# Side-chain replacements in an antibody Fv against a phage head-tail adaptor

A surface that mixes acidic, basic and nonpolar side chains poses a difficult chemical problem: a binder must cover the nonpolar groups without stripping water from charges that it cannot pair. The site considered here is such a surface, formed mostly by strands of a putative SPP1-family phage head-tail adaptor from Clostridium.

Target sequence: MKIIDSGEFKHPIQIERLSSGVDEDNIPIEGWNDIIPNKIFRAKIKNMNGYEIIVAQGDTSINKKRFYIRYKKDLNLTTKDRIVYNKQFYNITYVSDIEEAHMYYEIVVELVN

Starting antibody Fv: VH: QVQLQESGPGLVKPSETLSLTCTVSGFSVSEYKLHWVRQAPGKGLEWLGVIFGLVSDSYNTPFTSRLTISVDTSKNQFSLKLSSVTAADTAVYYCARERGRALDHWGQGTLVTVSS VL: EIVLTQSPDFQSVTPKEKVTITCRASQSVGNGLHWYQQKPDQSPKLLIKHASVLQSGIPSRFSGSGSGTDFTLTINSLEAEDAATYYCQQSYSRRNTFGQGTKLEIK

Folding the sequences together gives this model.
Amino acid sequence: MKIIDSGEFKHPIQIERLSSGVDEDNIPIEGWNDIIPNKIFRAKIKNMNGYEIIVAQGDTSINKKRFYIRYKKDLNLTTKDRIVYNKQFYNITYVSDIEEAHMYYEIVVELVN
Amino acid sequence: QVQLQESGPGLVKPSETLSLTCTVSGFSVSEYKLHWVRQAPGKGLEWLGVIFGLVSDSYNTPFTSRLTISVDTSKNQFSLKLSSVTAADTAVYYCARERGRALDHWGQGTLVTVSS
Amino acid sequence: EIVLTQSPDFQSVTPKEKVTITCRASQSVGNGLHWYQQKPDQSPKLLIKHASVLQSGIPSRFSGSGSGTDFTLTINSLEAEDAATYYCQQSYSRRNTFGQGTKLEIK
């Protein structure tokens, strides 16, 4: 596995999970919450290329992205989580710990509208 | 005492950029999520977007390409810029603070008219 | 997008009567629904958060109930000062939405 240069993690994102919790007044709430309160993750972004678009049979390449973030223990990312990036929401369609090396997550997403 | 107050030009020409500032007191702009909401004359409330901190923002879908919300912590202000305005952007613009997921404090609102 | 539909759009009511306003969400919003009052030429004012939590300084004649998709705002024994437009708002999604509003007039 190739080491990603630390300078490539330059794009700020948020990661949200649909969960129950409490507000600042300890009143029960439901909804999308930051998976770590107020945490901004730094990500490397790759967009789908022309070949990937043709295989996907879609004109939605602007709607799909690939994010890389550094591994963090106990993050427990799933496809039920979503990413907030550049004022838009993205549903996670695939997530893995690359080669199970505990170095990077690869996160494939699709734009929500 | 928590206060928010909108300021900016009341008249903007079509195709130009609407620019508003909300000055807050009684709290820091970095402590809470901060919203812009507008209301066209005789119409209902329309949510425009929210910002938290310097980089965490989310906008209503129709405005994603035209709207920018930003924060100036040194002046305890946050701002709205809406580009390429038309008469449909004529509205009273409110800034508001989110606490407990609800908008607990609102500014007084400022009318912006888009006209030649 | 989560659409909030209020009912009715308009109601003319007699003082001292009970008034019920409904808000229906196009999908579940849990308890992430809030109610606002807006009097003519004024900013909106938060009445109730999280469906049922009455805010400090709001008269006890106001109450809210519901969860998921169906919500109500109730005004027991309406006062003349309650003539206003009422909005529901969901915060379940980071992209908030408002209902279209319900205008109450007093006879």

All structures and binding effects described here are computed predictions, with no experimental measurement behind them. Heavy- and light-chain residues carry the prefixes H: and L:, target residues carry none, and numbering runs sequentially along each chain. Each round applies script-chosen replacements to the best design so far, called the reference.

## Round 1: H:S56Q

H:S56, in CDR-H2, hydrogen-bonds to Q14. Set against the reference, the glutamine variant is predicted to be an equivalent binder and is not retained. H:Q56 rests against Q14 without the hydrogen bond, while L:R94 gains contact with W32. The original bond may be worth little, or the new contacts may offset its loss.

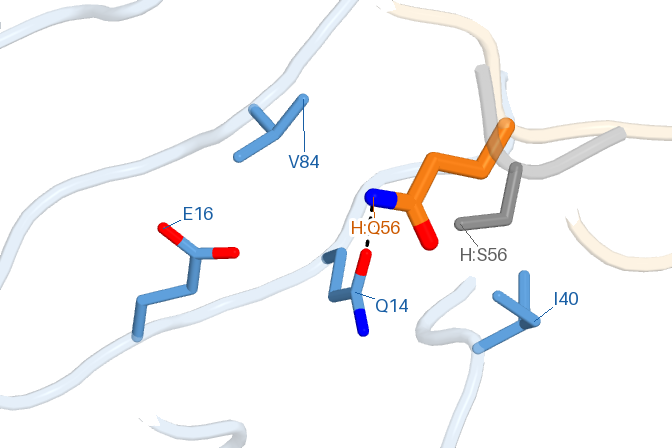
H:S56Q with Q14, E16, I40 and V84, showing the old side chain in gray, the new in orange and target residues in blue. In every panel, a dashed line is a polar contact in that particular model; some don't hold up in repeat predictions, and the text doesn't count them.

## Round 2: H:L103P

Proline replaces H:L103, a CDR-H3 residue without steady target contact. Computed affinity shows no departure from the reference, which stands. Proline makes no steady contact either, and the loop appears to tolerate its restricted backbone.

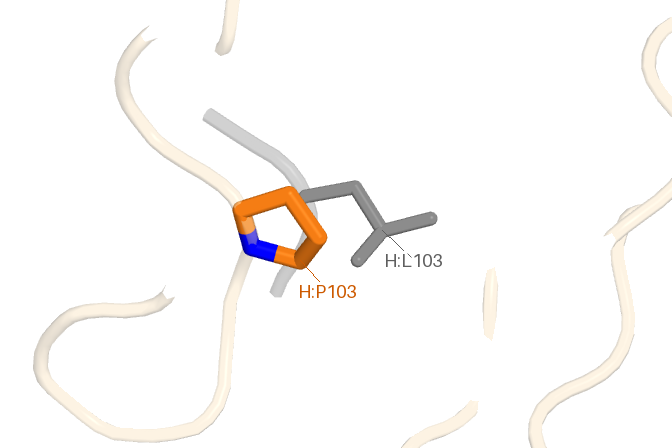
H:L103P, with no target residue near enough to draw.

## Round 3: H:L54E

Glutamate introduces a charge at H:L54 in CDR-H2, where leucine has no lasting target partner. The variant is predicted to perform on par with the reference and is set aside. H:E54 forms a salt bridge with R42, and framework residue H:L67 gains a backbone hydrogen bond to K87. The ion pair may only repay the cost of desolvating its charges.

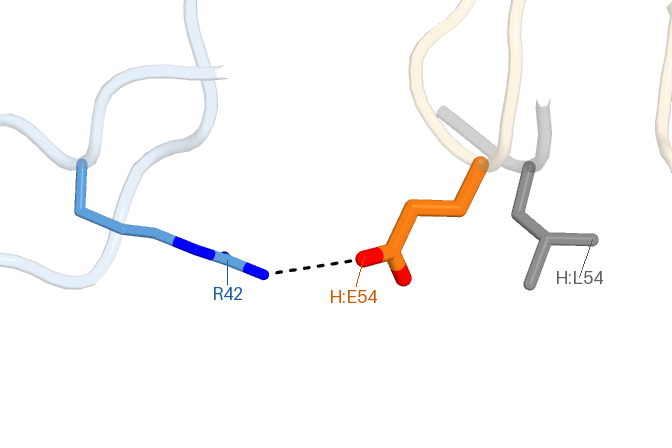
H:L54E beside target residue R42.

## Round 4: L:K49L/L:Y92H

Framework residue L:K49 forms salt bridges with D23 and D25. L:Y92, in CDR-L3, lies against L18, E30 and G31 and shares a backbone hydrogen bond with W32. With leucine and histidine in their respective places, predicted binding strength persists, and neither replacement is kept.

L:L49 loses steady contact, L:H92 touches only G31, and L:S93 gains a backbone hydrogen bond to R82. The contacts do not readily explain why such losses are tolerated, and the individual effects cannot be separated.

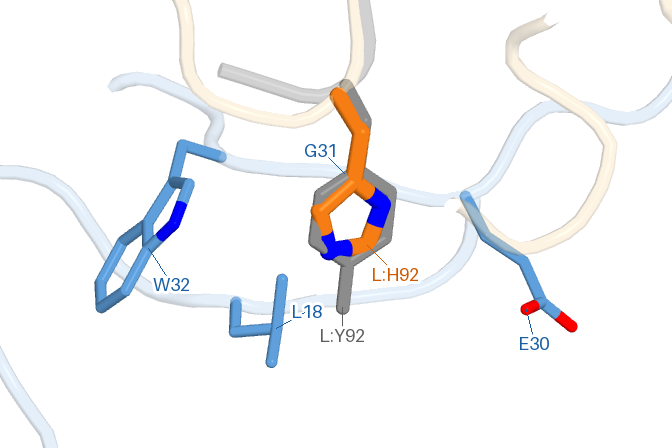
L:Y92H with target residues L18, E30, G31 and W32.

## Round 5: H:F52M

Methionine replaces H:F52, whose ring meets N38 from CDR-H2. The prediction reads as probably no real difference in affinity, so phenylalanine stays. Methionine still meets N38, although the backbone bond between L:Y92 and W32 disappears. Contact with N38 apparently does not require an aromatic ring.

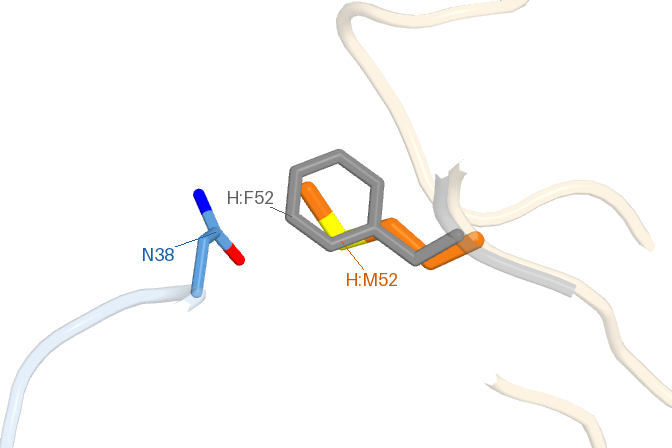
H:F52M beside target residue N38.

## Round 6: H:F52Y

Tyrosine adds a hydroxyl to the same ring next to N38. The variant is modelled as a binder equivalent to the reference and is not adopted. H:Y52 keeps the packing and hydrogen-bonds to N38, while L:R95 gains a hydrogen bond to Q88. Such bonds may merely replace those that polar groups already make with water.

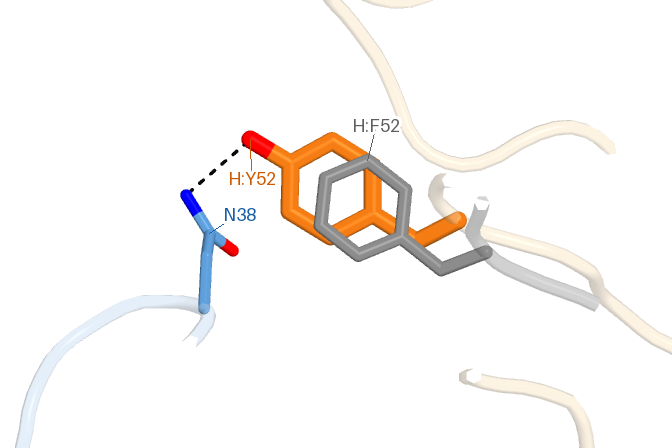
H:F52Y beside target residue N38.

## Round 7: L:H50W

Tryptophan replaces L:H50 of CDR-L2, which hydrogen-bonds to D23 and sits against I27 and I29. Predicted affinity declines from the reference, and histidine is retained. The variant cannot be placed reliably on the target, so its contacts are unknown. Plausibly, the indole is too bulky for a position where imidazole serves both polar and nonpolar neighbours.

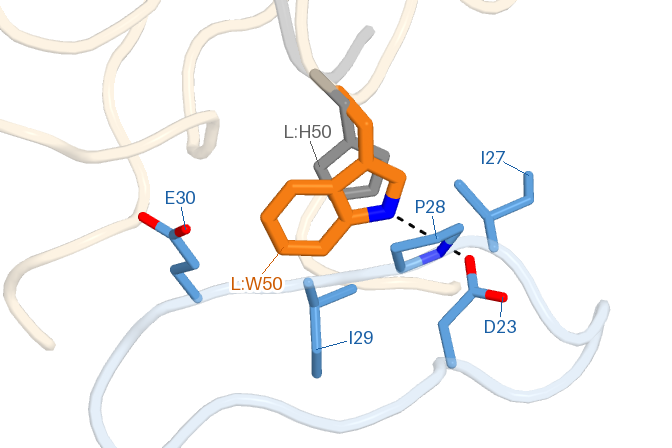
L:H50W with target residues D23, I27, P28, I29 and E30.

## Round 8: H:D57Q

Glutamine removes the charge of H:D57, a CDR-H2 residue that leans on K87. The variant is expected to perform on par with the reference, which is unchanged. H:Q57 only grazes K87, and L:R95 gains a hydrogen bond to Q88. The aspartate forms no salt bridge in the reference, which may explain why it is dispensable.

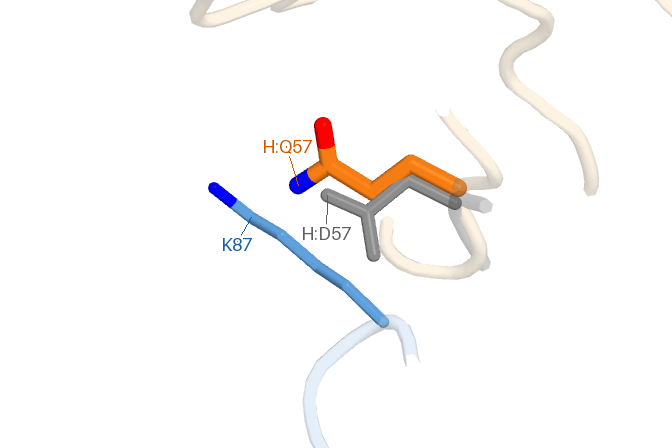
H:D57Q beside target residue K87.

## Round 9: H:Y59V

H:Y59, another CDR-H2 residue in contact with K87, becomes the smaller, branched valine. Computed binding strength holds steady, and the replacement is not kept. Valine still reaches K87, and H:L67 gains a backbone hydrogen bond to that lysine, suggesting that the large ring is unnecessary.

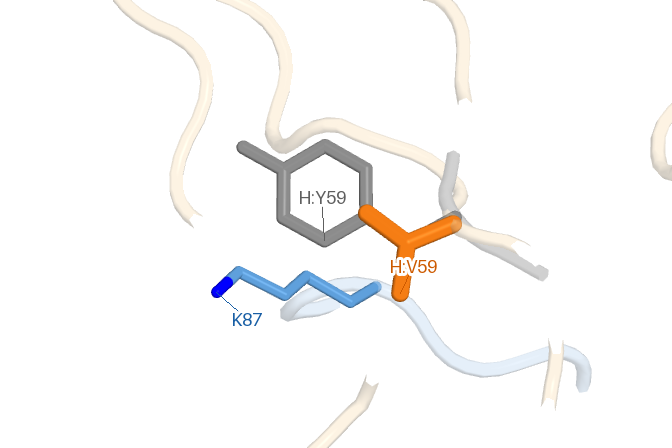
H:Y59V beside target residue K87.

## Round 10: H:Y59F

Phenylalanine removes only the hydroxyl from H:Y59, next to K87. The calculation indicates probably no real change in affinity, and the reference stands. The ring remains against K87, while L:Y92 loses its backbone bond to W32. The hydroxyl seems to contribute little.

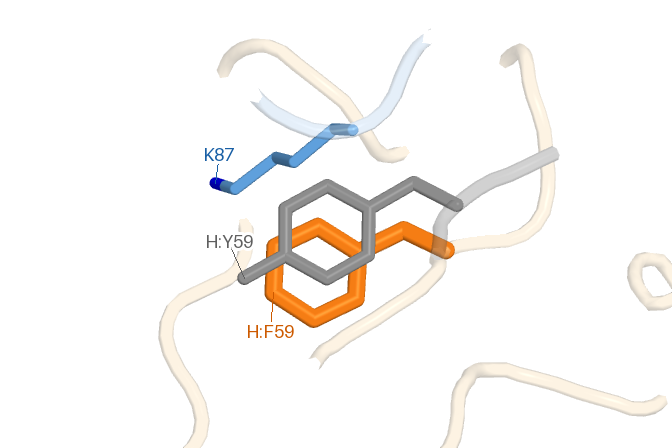
H:Y59F beside target residue K87.

## Round 11: H:L54E/H:R101K

Glutamate again replaces H:L54, which lacks steady contact, while lysine replaces H:R101 of CDR-H3, which hydrogen-bonds to N33 and the W32 backbone. Set against the reference, this variant is a stronger predicted binder, and both replacements are carried forward.

H:K101 preserves the hydrogen bonds and adds packing against I29, whereas H:E54 has no steady partner here. Elsewhere, H:F52 reaches I40 and L:R94 loses its salt bridge with D34. Because H:L54E alone is neutral, the gain probably depends on lysine, whose slimmer end may fit better beside I29. Lysine is not tested alone, however, so cooperation remains possible.

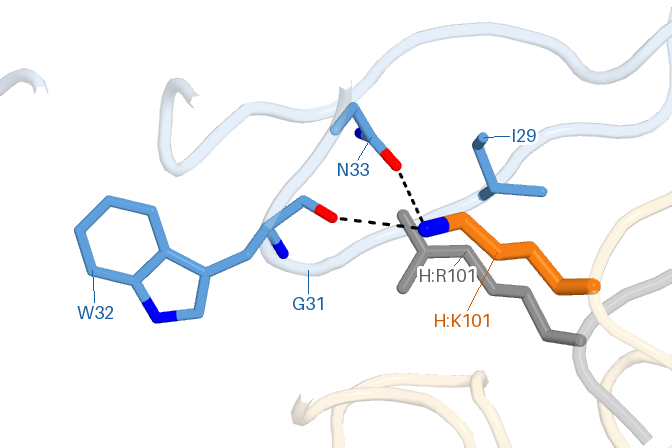
H:R101K with target residues I29, G31, W32 and N33.

## Round 12: L:Q55V

Valine replaces L:Q55, a CDR-L2 residue with no persistent target contact. Predicted affinity improves over the reference, and the variant takes its place. Valine does not engage the target either, so the contacts leave the gain unexplained. An indirect effect on loop conformation is possible.

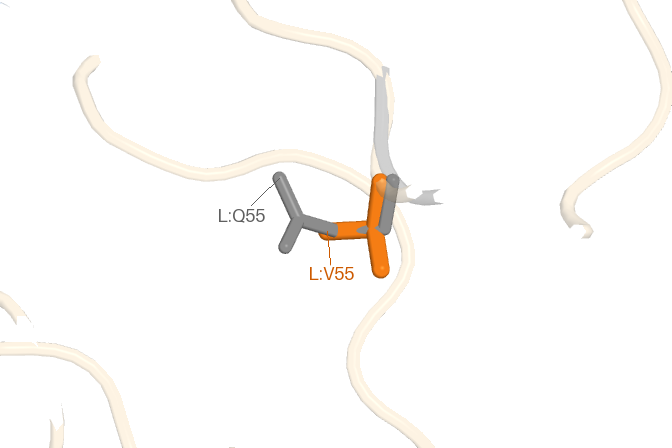
L:Q55V, with no target residue near enough to draw.

## Round 13: L:S93N

Asparagine replaces L:S93 of CDR-L3, which only brushes W32. The variant is predicted to perform far better against the target and becomes the reference. L:N93 hydrogen-bonds to R82, while L:K49 loses its salt bridge with D23. The amide extends farther than serine's hydroxyl and offers an oxygen suited to arginine's hydrogen-bond donors, so it probably turns an underused position into an anchor.

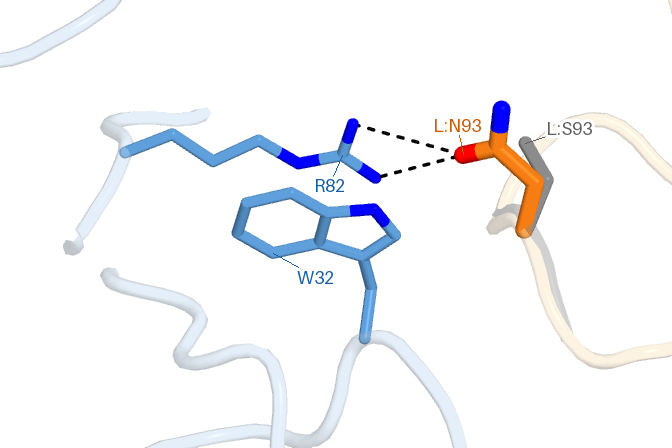
L:S93N with target residues W32 and R82.

## Round 14: H:Y59S

H:Y59, still resting against K87, becomes serine. Predicted binding strength grows, and the replacement is carried forward. Serine itself has no steady contact, but H:E54 now touches P12 and forms a salt bridge with R42, H:V55 reaches I13, and H:S56 releases Q14.

Valine and phenylalanine, both neutral in the starting background, keep the K87 contact. Giving it up may let CDR-H2 settle differently, although the intervening replacements could also account for the contrast.

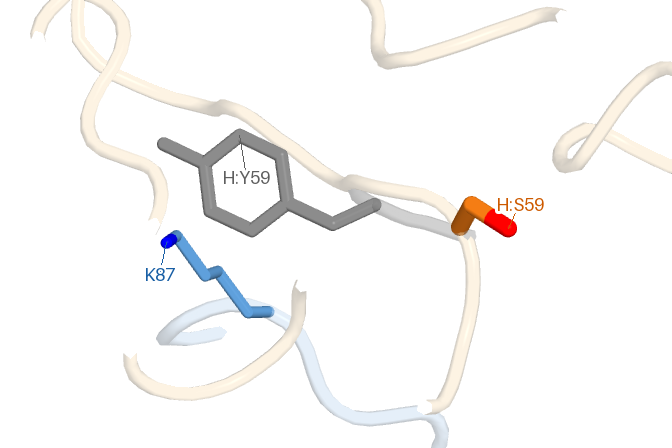
H:Y59S beside target residue K87.

## Round 15: H:K33S

Serine replaces H:K33 of CDR-H1, which in the reference forms a salt bridge with D34 and a hydrogen bond to N38. The prediction reads as a loss in affinity, so lysine stays. H:S33 has no steady partner, H:E31 loses its backbone bond to N38, and L:R94 loses packing against E16. Serine probably lacks both the reach and the charge to hold this region.

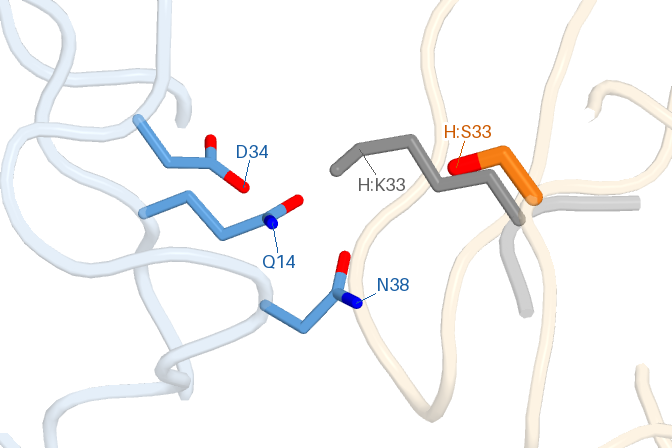
H:K33S with target residues Q14, D34 and N38.

## Round 16: L:R95E

Glutamate reverses the charge of L:R95 in CDR-L3, which hydrogen-bonds to the K87 backbone and lies against F89. Predicted binding strength shrinks sharply, and arginine is retained.

L:E95 makes no lasting contact. The bonds from L:N93 to R82 and from H:L67 to K87 vanish, as does the packing of H:R99 against E24. New contacts of H:F52 with Q14 and H:S56 with V84, and a salt bridge between H:D57 and K87, do not compensate. A carboxylate cannot donate a hydrogen bond to a backbone carbonyl, and losing this attachment seems to shift the wider interface.

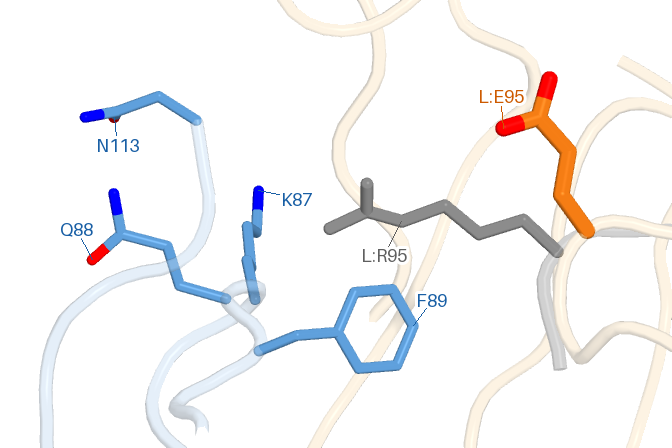
L:R95E with target residues K87, Q88, F89 and N113.

## The combined design: H:L54E/H:Y59S/H:R101K/L:Q55V/L:S93N

The best design is the reference established in round 14. It is predicted to bind far better than the starting Fv, and its interface is modelled with confidence.

Final sequence: VH: QVQLQESGPGLVKPSETLSLTCTVSGFSVSEYKLHWVRQAPGKGLEWLGVIFGEVSDSSNTPFTSRLTISVDTSKNQFSLKLSSVTAADTAVYYCARERGKALDHWGQGTLVTVSS VL: EIVLTQSPDFQSVTPKEKVTITCRASQSVGNGLHWYQQKPDQSPKLLIKHASVLVSGIPSRFSGSGSGTDFTLTINSLEAEDAATYYCQQSYNRRNTFGQGTKLEIK

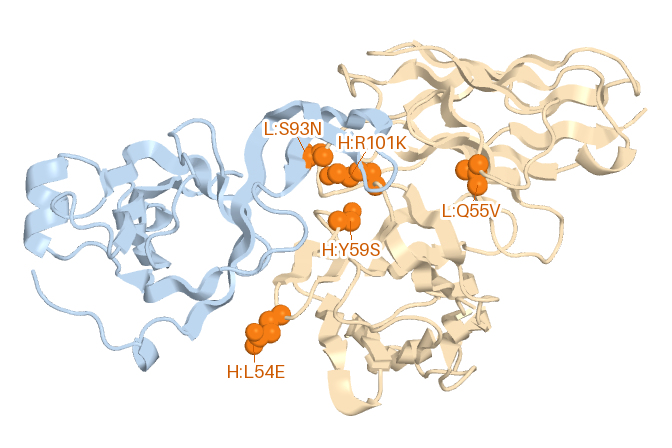
The final complex, with the target in pale blue, the binder in pale orange and side chains that differ from the start as orange spheres.

## What the target asks of a binder

The predictions favor a CDR-L3 with an amide at L:93 for R82 and arginine at L:95 for F89 and the K87 backbone. In the heavy chain, they favor a long, positive side chain at H:33 for D34 and N38, and lysine at H:101 near I29, W32 and N33, together with glutamate at H:54. Compact histidine suits L:50, between D23 and the neighbouring isoleucines. Serine at H:59 and valine at L:55 appear to help indirectly.

The modelled interface also rests on H:R99 and L:R94 pairing with D25 and E16, and on H:V55 covering the nonpolar patch around P12 and I40, although these positions are untested. The changes to avoid are charge reversal at L:95, shortening H:K33 to serine and the bulk of tryptophan at L:50. An added hydrogen bond or salt bridge does not by itself ensure higher predicted affinity, so each must be judged alongside what happens across the rest of the interface.